# Nanobody substitutions against the Turneriella parva HNH endonuclease

The target is the HNH endonuclease from Turneriella parva.

Target sequence: MFYSLMGSGDSYKFTAKDFYTLLDKQQYRCRLSGRELTPENTDGEHILPLELGGQHQPENICLVVRDVARLKRHLTEQAVVELCYDILKNRGLEFDFNVSKVS

Starting nanobody, numbered sequentially along the chain like the target: EVQLVESGGGQVETGGSLRLSCQASGSDFSSKFMAWFRQRPGKEREFVATISSKDGSTTYGSSVKGRFTISRDNAKSTVYLQMNSLKPEDTAVYYCYALHQMQQSWGQGTQVTVSS

A model of the two together, with the target as the first chain:
């Protein structure tokens, strides 16, 4: 069950074929974190959130690990990346991370 | 890699009209989900209009519904935004957006300034 896609489908229904096609395209890696996708940790996610004008269509669906889906909620990918950078910039050294922006 | 090039921005008086264009590079334009977003001064980027590749269905932000029209011309690999009855609050950088096969692309943006 893909919790992040629940309540989305009117005319389009996400199929097992669509799922395995995405898995192959993503090389079994989470779109955002790069972590391995397993049967136990995979969720479907809208690339452009419905709240921001995205539609429930195959071209707007990717696979992520469920923890990433919970962190992202209704944010854009850019917003999630910026937030993660802010967290790492503020607290990263405590956890042996040192990050910087290219800009 | 898809490149998006916007054009048609500029300065216009309240009540005026502008037509934005966004030309997409590459193949398979007819299969791309296309949209316009904008970023008003001091605000987060917000959606303006979307147009589906599957059935051409459109959606609009509440502040532009009835005044703006998104359309596409697949033969020219171009999406348009017709903006009518412009207001000063429509002043923003307008961005073209494309989504196809999990690939998101943004244009560099075009400035629209609506003067009193």
């Amino acid at each position: 069950m893909f919790y992040s896609l629940m309540g989305s489908g009117d005319s389009y229904k996400f199929t097992a074929k669509d799922f395995y096609t995405l898995l192959d395209k993503q090389q079994y890696r989470c779109r955002l974190s790069g972590r391995e996708l397993t049967p136990e940790n995979t969720d479907g996610e809208h690339i452009l959130p419905l709240e921001l004008g995205g539609q429930h269509q195959p071209e707007n669906i990717c696979l992520v690990v469920r923890d990433v889906a919970r962190l992202k909620r209704h944010l854009t990918e850019q917003a999630v990346v910026e937030l993660c950078y802010d967290i790492l910039k503020n607290r990263g050294l405590e956890f042996d991370f040192n990050v910087s922006k290219v800009s | 890699e898809v490149q998006l090039v916007e054009s048609g921005g500029g300065q216009v008086e309240t009540g005026g009209s502008l037509r934005l264009s966004c030309q997409a590079s590459g193949s398979d334009f007819s299969s791309k989900f296309m949209a316009w977003f904008r970023q008003r001064p001091g605000k987060e980027r917000e959606f303006v209009a979307t147009i589906s590749s599957k059935d051409g269905s459109t959606t609009y932000g509440s502040s532009v519904k009835g005044r703006f029209t998104i359309s596409r011309d697949n033969a020219k690999s171009t999406v348009y935004l017709q903006m009518n009855s412009l207001k000063p609050e429509d002043t923003a950088v307008y961005y073209c957006y494309a989504l196809h096969q999990m690939q998101q692309s943004w244009g560099q943006g075009t400035q629209v300034t609506v003067s009193s």

All structures and outcomes here are model predictions, and none has been checked by experiment.

## Round 1: p.Gln104Lys

What p.Gln104Lys does to predicted binding, relative to the starting design, is reduce it. The binder's Gln104, in CDR3, rests against target Ile47 and hydrogen-bonds to target Glu77. Lysine might seem a natural partner for that glutamate, but the variant cannot be placed reliably, so the cause is unclear. The starting design remains the incumbent.

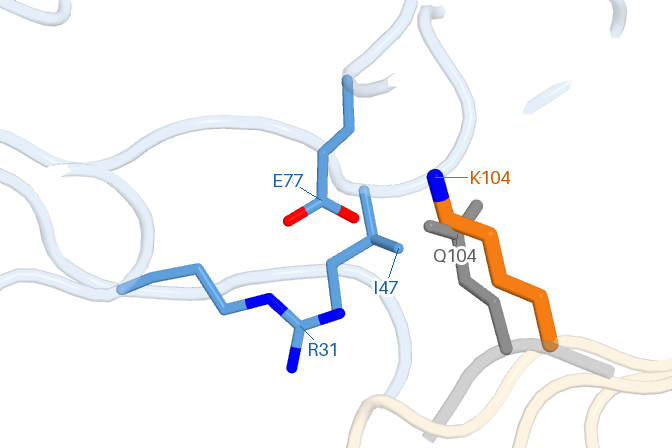
Binder p.Gln104Lys beside target Arg31, Ile47 and Glu77, with the old side chain gray, the new one orange and target residues blue. Here and below, any dashes link polar atoms that lie close in one sampled model; only those that persist from model to model count as bonds in the text.

## Round 2: p.Gln101Phe and p.Met102Gly

The change is p.Gln101Phe with p.Met102Gly, and the modelled hold on the target is looser. In CDR3, Gln101 only grazes target Glu59, while Met102 lies against target Leu22, Gln26 and Ile47. Glycine gives up that packing, a plausible cost, though the paired substitutions and an uncertain pose prevent assigning blame. Neither is kept.

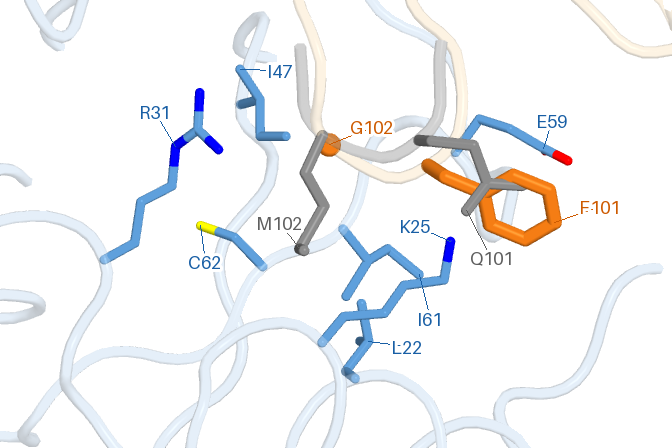
Binder p.Gln101Phe and p.Met102Gly near target Leu22, Lys25, Ile47 and Glu59.

## Round 3: p.Lys54Ser and p.Gln104Thr

The binder is changed by p.Lys54Ser and p.Gln104Thr, and predicted binding is enhanced. Lys54 in CDR2 brushes target Gln57, whereas serine makes no lasting contact. Thr104 keeps the hydrogen bond to target Glu77 without the Ile47 packing, and binder Ser52 loses its bond to target Gln55. These contacts do not explain the gain, but the pair becomes the incumbent.

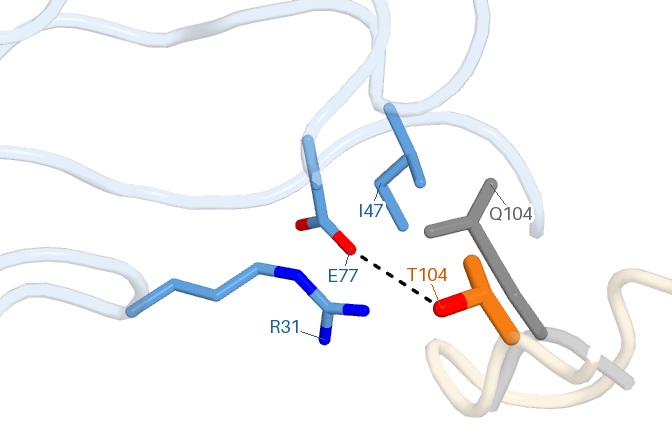
Binder p.Gln104Thr with target Arg31, Ile47 and Glu77.

## Round 4: p.Met102Gln

With p.Met102Gln, the binder likely ranks above the incumbent. Methionine offers greasy packing and a backbone bond to target Arg31. Glutamine keeps that bond and still touches target Leu22 and Ile47, while adding hydrogen bonds to target Lys25 and the backbone of Pro58, Glu59 and Ile61. Binder Ser52 also regains target Gln55.

An amide can both donate and accept hydrogen bonds, which probably suits a pocket lined with backbone groups. The substitution is carried forward.

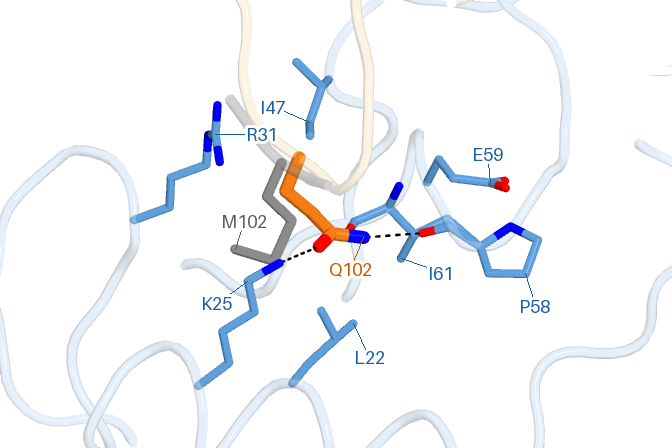
Binder p.Met102Gln among target Leu22, Lys25, Ile47, Pro58, Glu59 and Ile61.

## Round 5: p.Gln101His and p.Gln102Asp

What p.Gln101His and p.Gln102Asp do to computed binding is reduce it sharply. The pose shifts, and His101 settles against target Leu22 and Lys25, its backbone bond moving from Lys25 to Arg31. Asp102 merely skims target Arg31, giving up the glutamine's network. A shorter, charged side chain may fit that pocket poorly, although neither substitution is isolated. The incumbent stands.

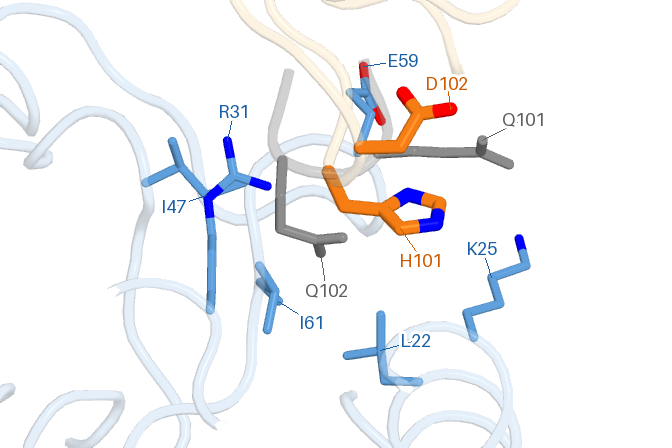
Binder p.Gln101His and p.Gln102Asp near target Leu22, Lys25 and Arg31, with the old binder laid onto the new pose.

## Round 6: p.Gln102Arg

The change is p.Gln102Arg alone, and the predicted hold is much looser. No dependable pose emerges. While position 102 points into the pocket by target Lys25 and Ile61, arginine is probably too long, or too positive, to stand in for the neutral amide. Gln102 stays.

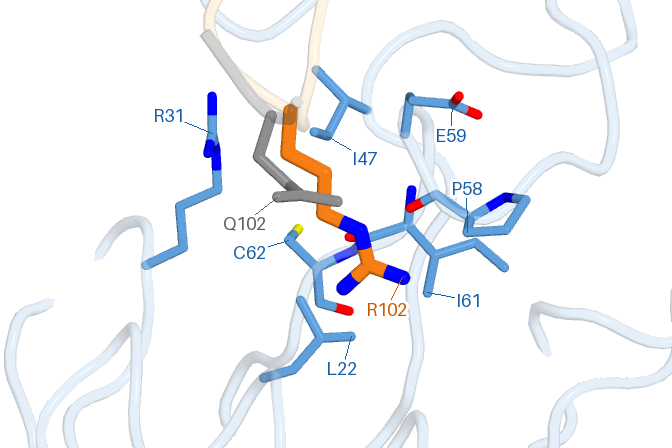
Binder p.Gln102Arg, laid onto the earlier design's pose, near target Leu22, Ile47, Glu59 and Ile61.

## Round 7: p.Lys32Tyr, p.His100Asn and p.Gln101Trp

The binder is changed by p.Lys32Tyr, p.His100Asn and p.Gln101Trp, and what follows is a predicted enhancement. Lys32 in CDR1 and His100 in CDR3 have no stable contacts, and Gln101 offers only a backbone bond to target Lys25. In the shifted pose, Tyr32 grazes target Glu59, and the backbones of Asn100 and Trp101 bond to target Arg31. Trp101 also spreads over the target helix at Leu22, Lys25 and Gln26.

Binder Gln102 leaves target Leu22, and binder Phe33 trades target Leu48 for Gly54 and Glu59. The broad indole ring plausibly suits the helix surface, but the credit belongs to the trio, which forms the new incumbent.

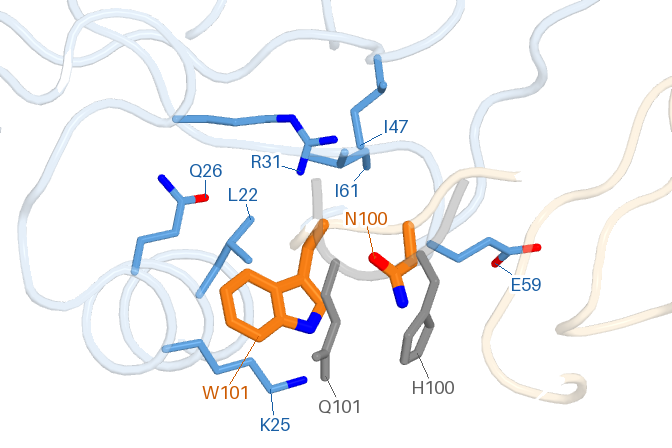
Binder p.His100Asn and p.Gln101Trp near target Leu22, Lys25, Gln26 and Arg31, with the old binder laid onto the new pose.

## Round 8: p.Ser54Asp

With p.Ser54Asp, the binder likely ranks far below the incumbent. In the current pose, Ser54 hydrogen-bonds to target Gln57, touches Pro58 and bonds through its backbone to Glu59. Aspartate keeps only faint contact with these residues. Repulsion from the glutamate is a reasonable explanation, and serine is retained.

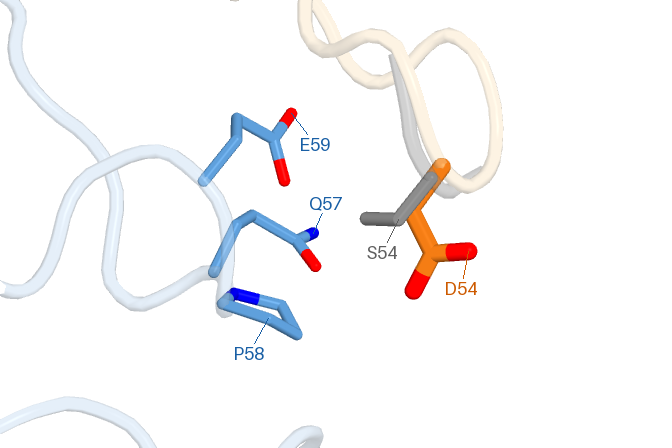
Binder p.Ser54Asp beside target Gln57, Pro58 and Glu59.

## Round 9: p.Ser57Thr and p.Gln102Arg

What p.Ser57Thr and p.Gln102Arg do to predicted binding is essentially nothing. Thr57 in CDR2 preserves serine's backbone bond to target Gln55 and adds some packing there. Gln102 now contributes only a backbone bond to target Arg31, which fades to a light touch with arginine.

The contrast with round 6 suggests that position 102 tolerates more once it has left its pocket, though Thr57 could be masking a cost. The incumbent is unchanged.

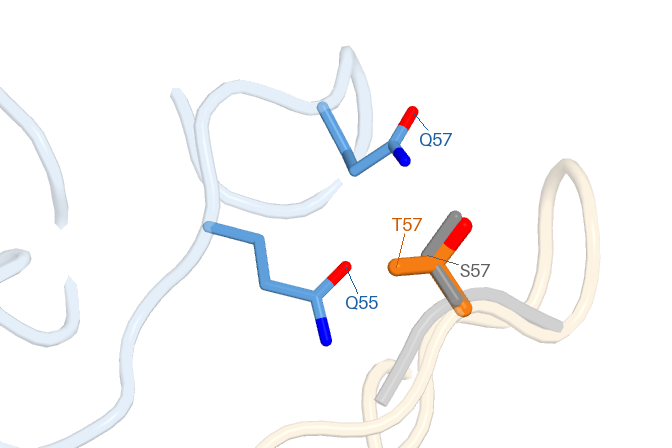
Binder p.Ser57Thr with target Gln55 and Gln57.

## Round 10: p.Thr50Val, p.Ser57Arg and p.Thr104Gly

The change is p.Thr50Val, p.Ser57Arg and p.Thr104Gly, and the computed hold is far looser, with no trustworthy pose. Thr50 in CDR2 hydrogen-bonds to target Gln55 and the Gly53 backbone, which valine, similar in shape but lacking the hydroxyl, cannot do. Arg57 adds bulk by target Gln55, and Gly104 removes a side chain near target Glu77. Any of these could matter, and all are dropped.

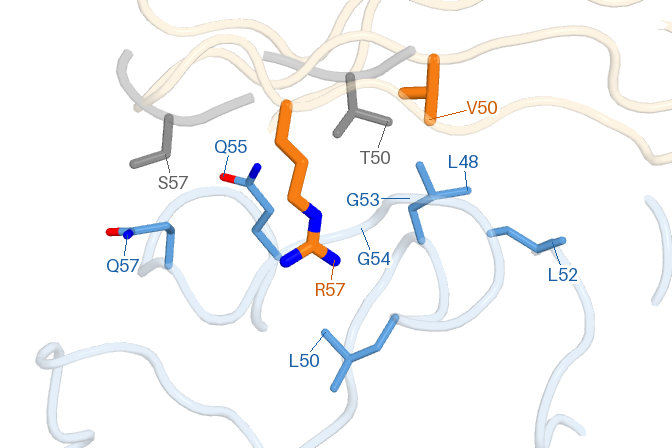
Binder p.Thr50Val and p.Ser57Arg near target Gly53, Gly54, Gln55 and Gln57.

## Round 11: p.Phe33Glu, p.Ser57Tyr and p.Leu99Gly

The binder is changed by p.Phe33Glu, p.Ser57Tyr and p.Leu99Gly, and predicted binding is severely impaired. Phe33 in CDR1 covers target Gly54, Gln55 and Glu59, while Leu99 in CDR3 meets target Ile47, Leu48 and Asn60. The variant, which also enlarges position 57, finds no convincing placement. Stripping out central hydrophobic packing and bringing an acid near Glu59 probably both hurt. The incumbent stays.

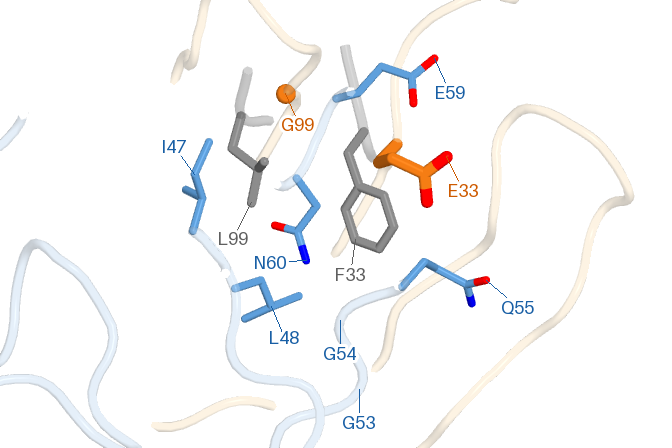
Binder p.Phe33Glu and p.Leu99Gly near target Ile47, Leu48, Gln55, Glu59 and Asn60.

## Round 12: p.Gln102Gly and p.Gln103Phe

With p.Gln102Gly and p.Gln103Phe, the binder likely ranks below the incumbent. Position 102 loses its backbone bond to target Arg31, which Phe103 only brushes, just as Gln103 does. Framework Trp106 also loses a hydrogen bond to target Gln78. Glycine may make CDR3 too flexible, though its effect cannot be separated from the phenylalanine's. Both are discarded.

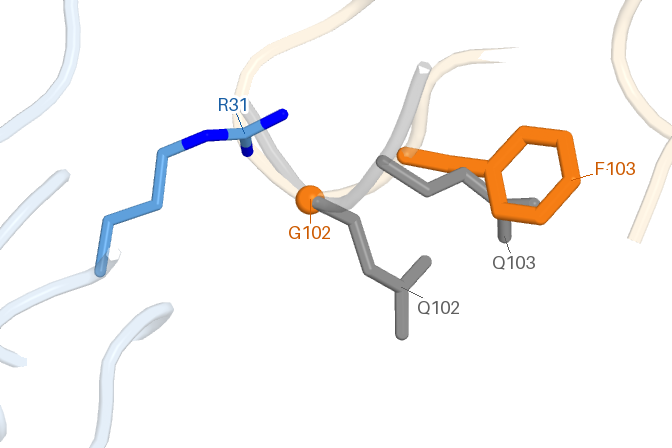
Binder p.Gln102Gly and p.Gln103Phe beside target Arg31.

## Round 13: p.Phe33Ile, p.Ile51Leu and p.Leu99Val

What p.Phe33Ile, p.Ile51Leu and p.Leu99Val do to modelled binding is reduce it greatly. Ile33 reaches target Glu59 and Asn60 but no longer Gly54 or Gln55, and Val99 retains only target Ile47. Position 51 in CDR2 loses its slight touch on target Gln55, and binder Thr50 and Thr59 each lose a hydrogen bond. All the replacements are hydrophobic, so size and shape appear to matter too. None is kept.

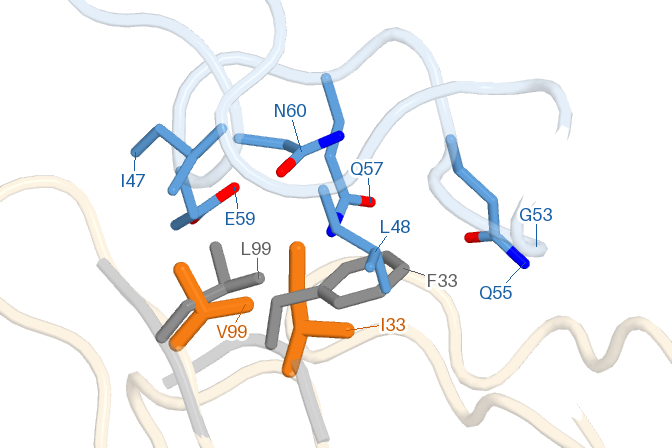
Binder p.Phe33Ile and p.Leu99Val near target Ile47, Leu48, Gln55, Glu59 and Asn60.

## Round 14: p.Phe33Asn, p.Thr50Met and p.Ser52Asn

The change is p.Phe33Asn, p.Thr50Met and p.Ser52Asn, and the expected hold is much looser. The variant's position on the target is unresolved. It gives up the ring at 33 and the hydroxyl at 50, both facing the target's Gly53 to Gln55 stretch, and enlarges Ser52 beside target Gln57. That close fit is probably disrupted, and the incumbent remains.

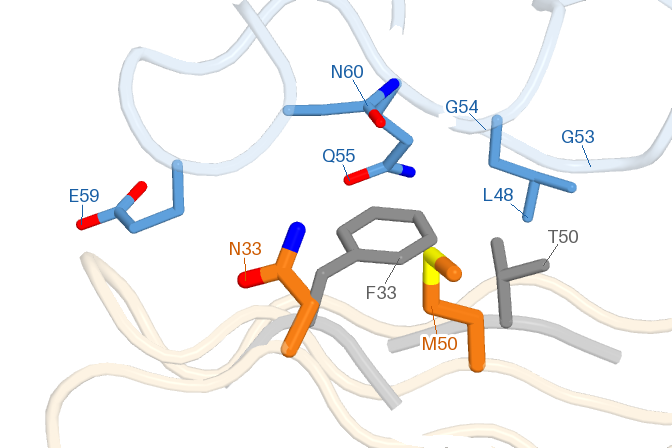
Binder p.Phe33Asn and p.Thr50Met near target Gly53, Gly54, Gln55 and Glu59.

## Round 15: p.Ser54Arg and p.Thr104Ser

The binder is changed by p.Ser54Arg and p.Thr104Ser, and predicted binding is enhanced. Arg54 keeps serine's contacts with target Gln57, Pro58 and Glu59, and reaches further to hydrogen-bond with Ser11 and lean on Tyr12. Ser104 bonds to target Glu77, which Thr104 only grazes in the incumbent. Binder Phe33 adds contact with target Asn60.

Arginine's reach and serine's compact hydroxyl may both help, and they are carried forward together.

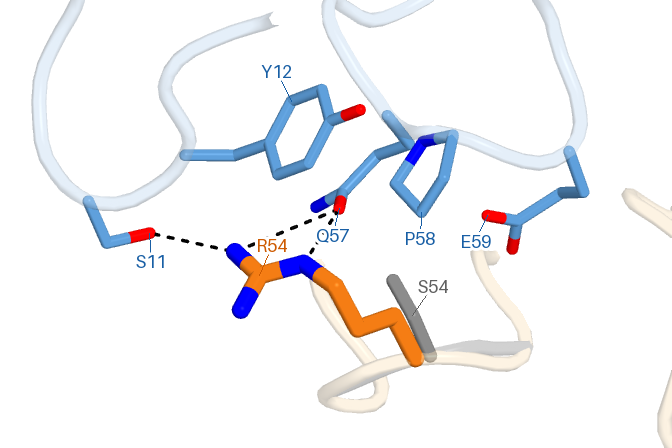
Binder p.Ser54Arg with target Ser11, Tyr12, Gln57, Pro58 and Glu59.

## Round 16: p.Ser31Asn and p.Ser52Tyr

With p.Ser31Asn and p.Ser52Tyr, the binder likely ranks far below the incumbent. Position 31 in CDR1 hardly touches target Glu59 either way. Ser52 rests on target Gln57, whereas Tyr52 also contacts Gln55, Glu59 and Asn60 and bonds to the Gln55 backbone.

However, binder Phe33 slips from target Gly54 and Gln55 toward Leu48, and binder Thr50 stops packing against target Gly53. The tyrosine seems to win its contacts by displacing its neighbours. Neither substitution is kept.

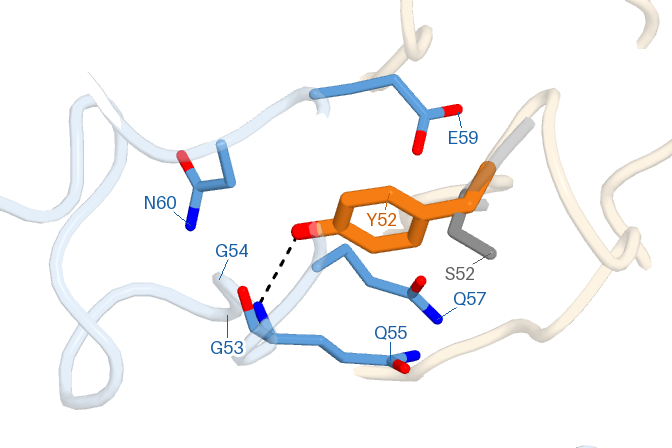
Binder p.Ser52Tyr near target Gly53, Gly54, Gln55, Gln57, Glu59 and Asn60.

## Round 17: p.Thr58His, p.Tyr97Asn and p.Asn100Asp

What p.Thr58His, p.Tyr97Asn and p.Asn100Asp do to predicted binding is reduce it steeply, leaving the pose uncertain. Thr58 in CDR2 and Tyr97 in CDR3 lightly touch target Gln55 and Glu77 respectively, and Asn100 bonds to target Arg31 through its backbone. These modest contacts hardly explain the loss, though a new negative charge near target Glu59 could contribute. The incumbent holds.

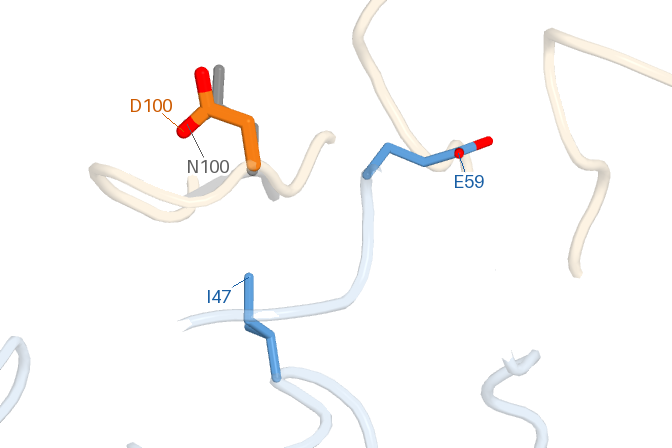
Binder p.Asn100Asp with target Ile47 and Glu59.

## What this target wants from a binder

The best design is the round 15 incumbent, carrying p.Lys32Tyr, p.Ser54Arg, p.His100Asn, p.Gln101Trp, p.Met102Gln and p.Gln104Ser. It is predicted to bind far better than the start, with moderate confidence in its interface.

Final sequence: EVQLVESGGGQVETGGSLRLSCQASGSDFSSYFMAWFRQRPGKEREFVATISSRDGSTTYGSSVKGRFTISRDNAKSTVYLQMNSLKPEDTAVYYCYALNWQQSSWGQGTQVTVSS

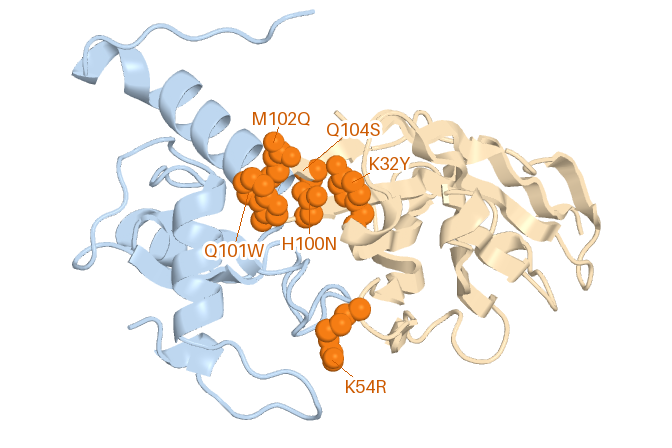
The final complex, with the target pale blue, the binder pale orange and side chains that differ from the start as orange spheres.

The predictions favor a hydrophobic centre, with binder Phe33 on the target's Gly54 to Asn60 loop and Leu99 against target Ile47. Framework Phe37 and Phe47 flank it, covering target Leu48, Leu52 and Gly53. In CDR2, they favor a hydroxyl at 50, a small residue at 52 and Arg54 reaching target Ser11 and Tyr12, while binder Ser53 bonds to target Glu59.

In CDR3, they favor Trp101 on the target helix, backbone bonds to target Arg31 and a small hydroxyl at 104 for target Glu77. Glutamine is preferred at 102, though seemingly less critical after the pose shifts.

The models argue against acids near target Glu59, smaller residues at binder 33 and 99, bulk at 52, lysine at 104 and glycine in CDR3. Most of these lessons come from combined substitutions, so the firmest are the isolated ones, such as the predicted gain from Gln102 and the predicted penalty for Asp54.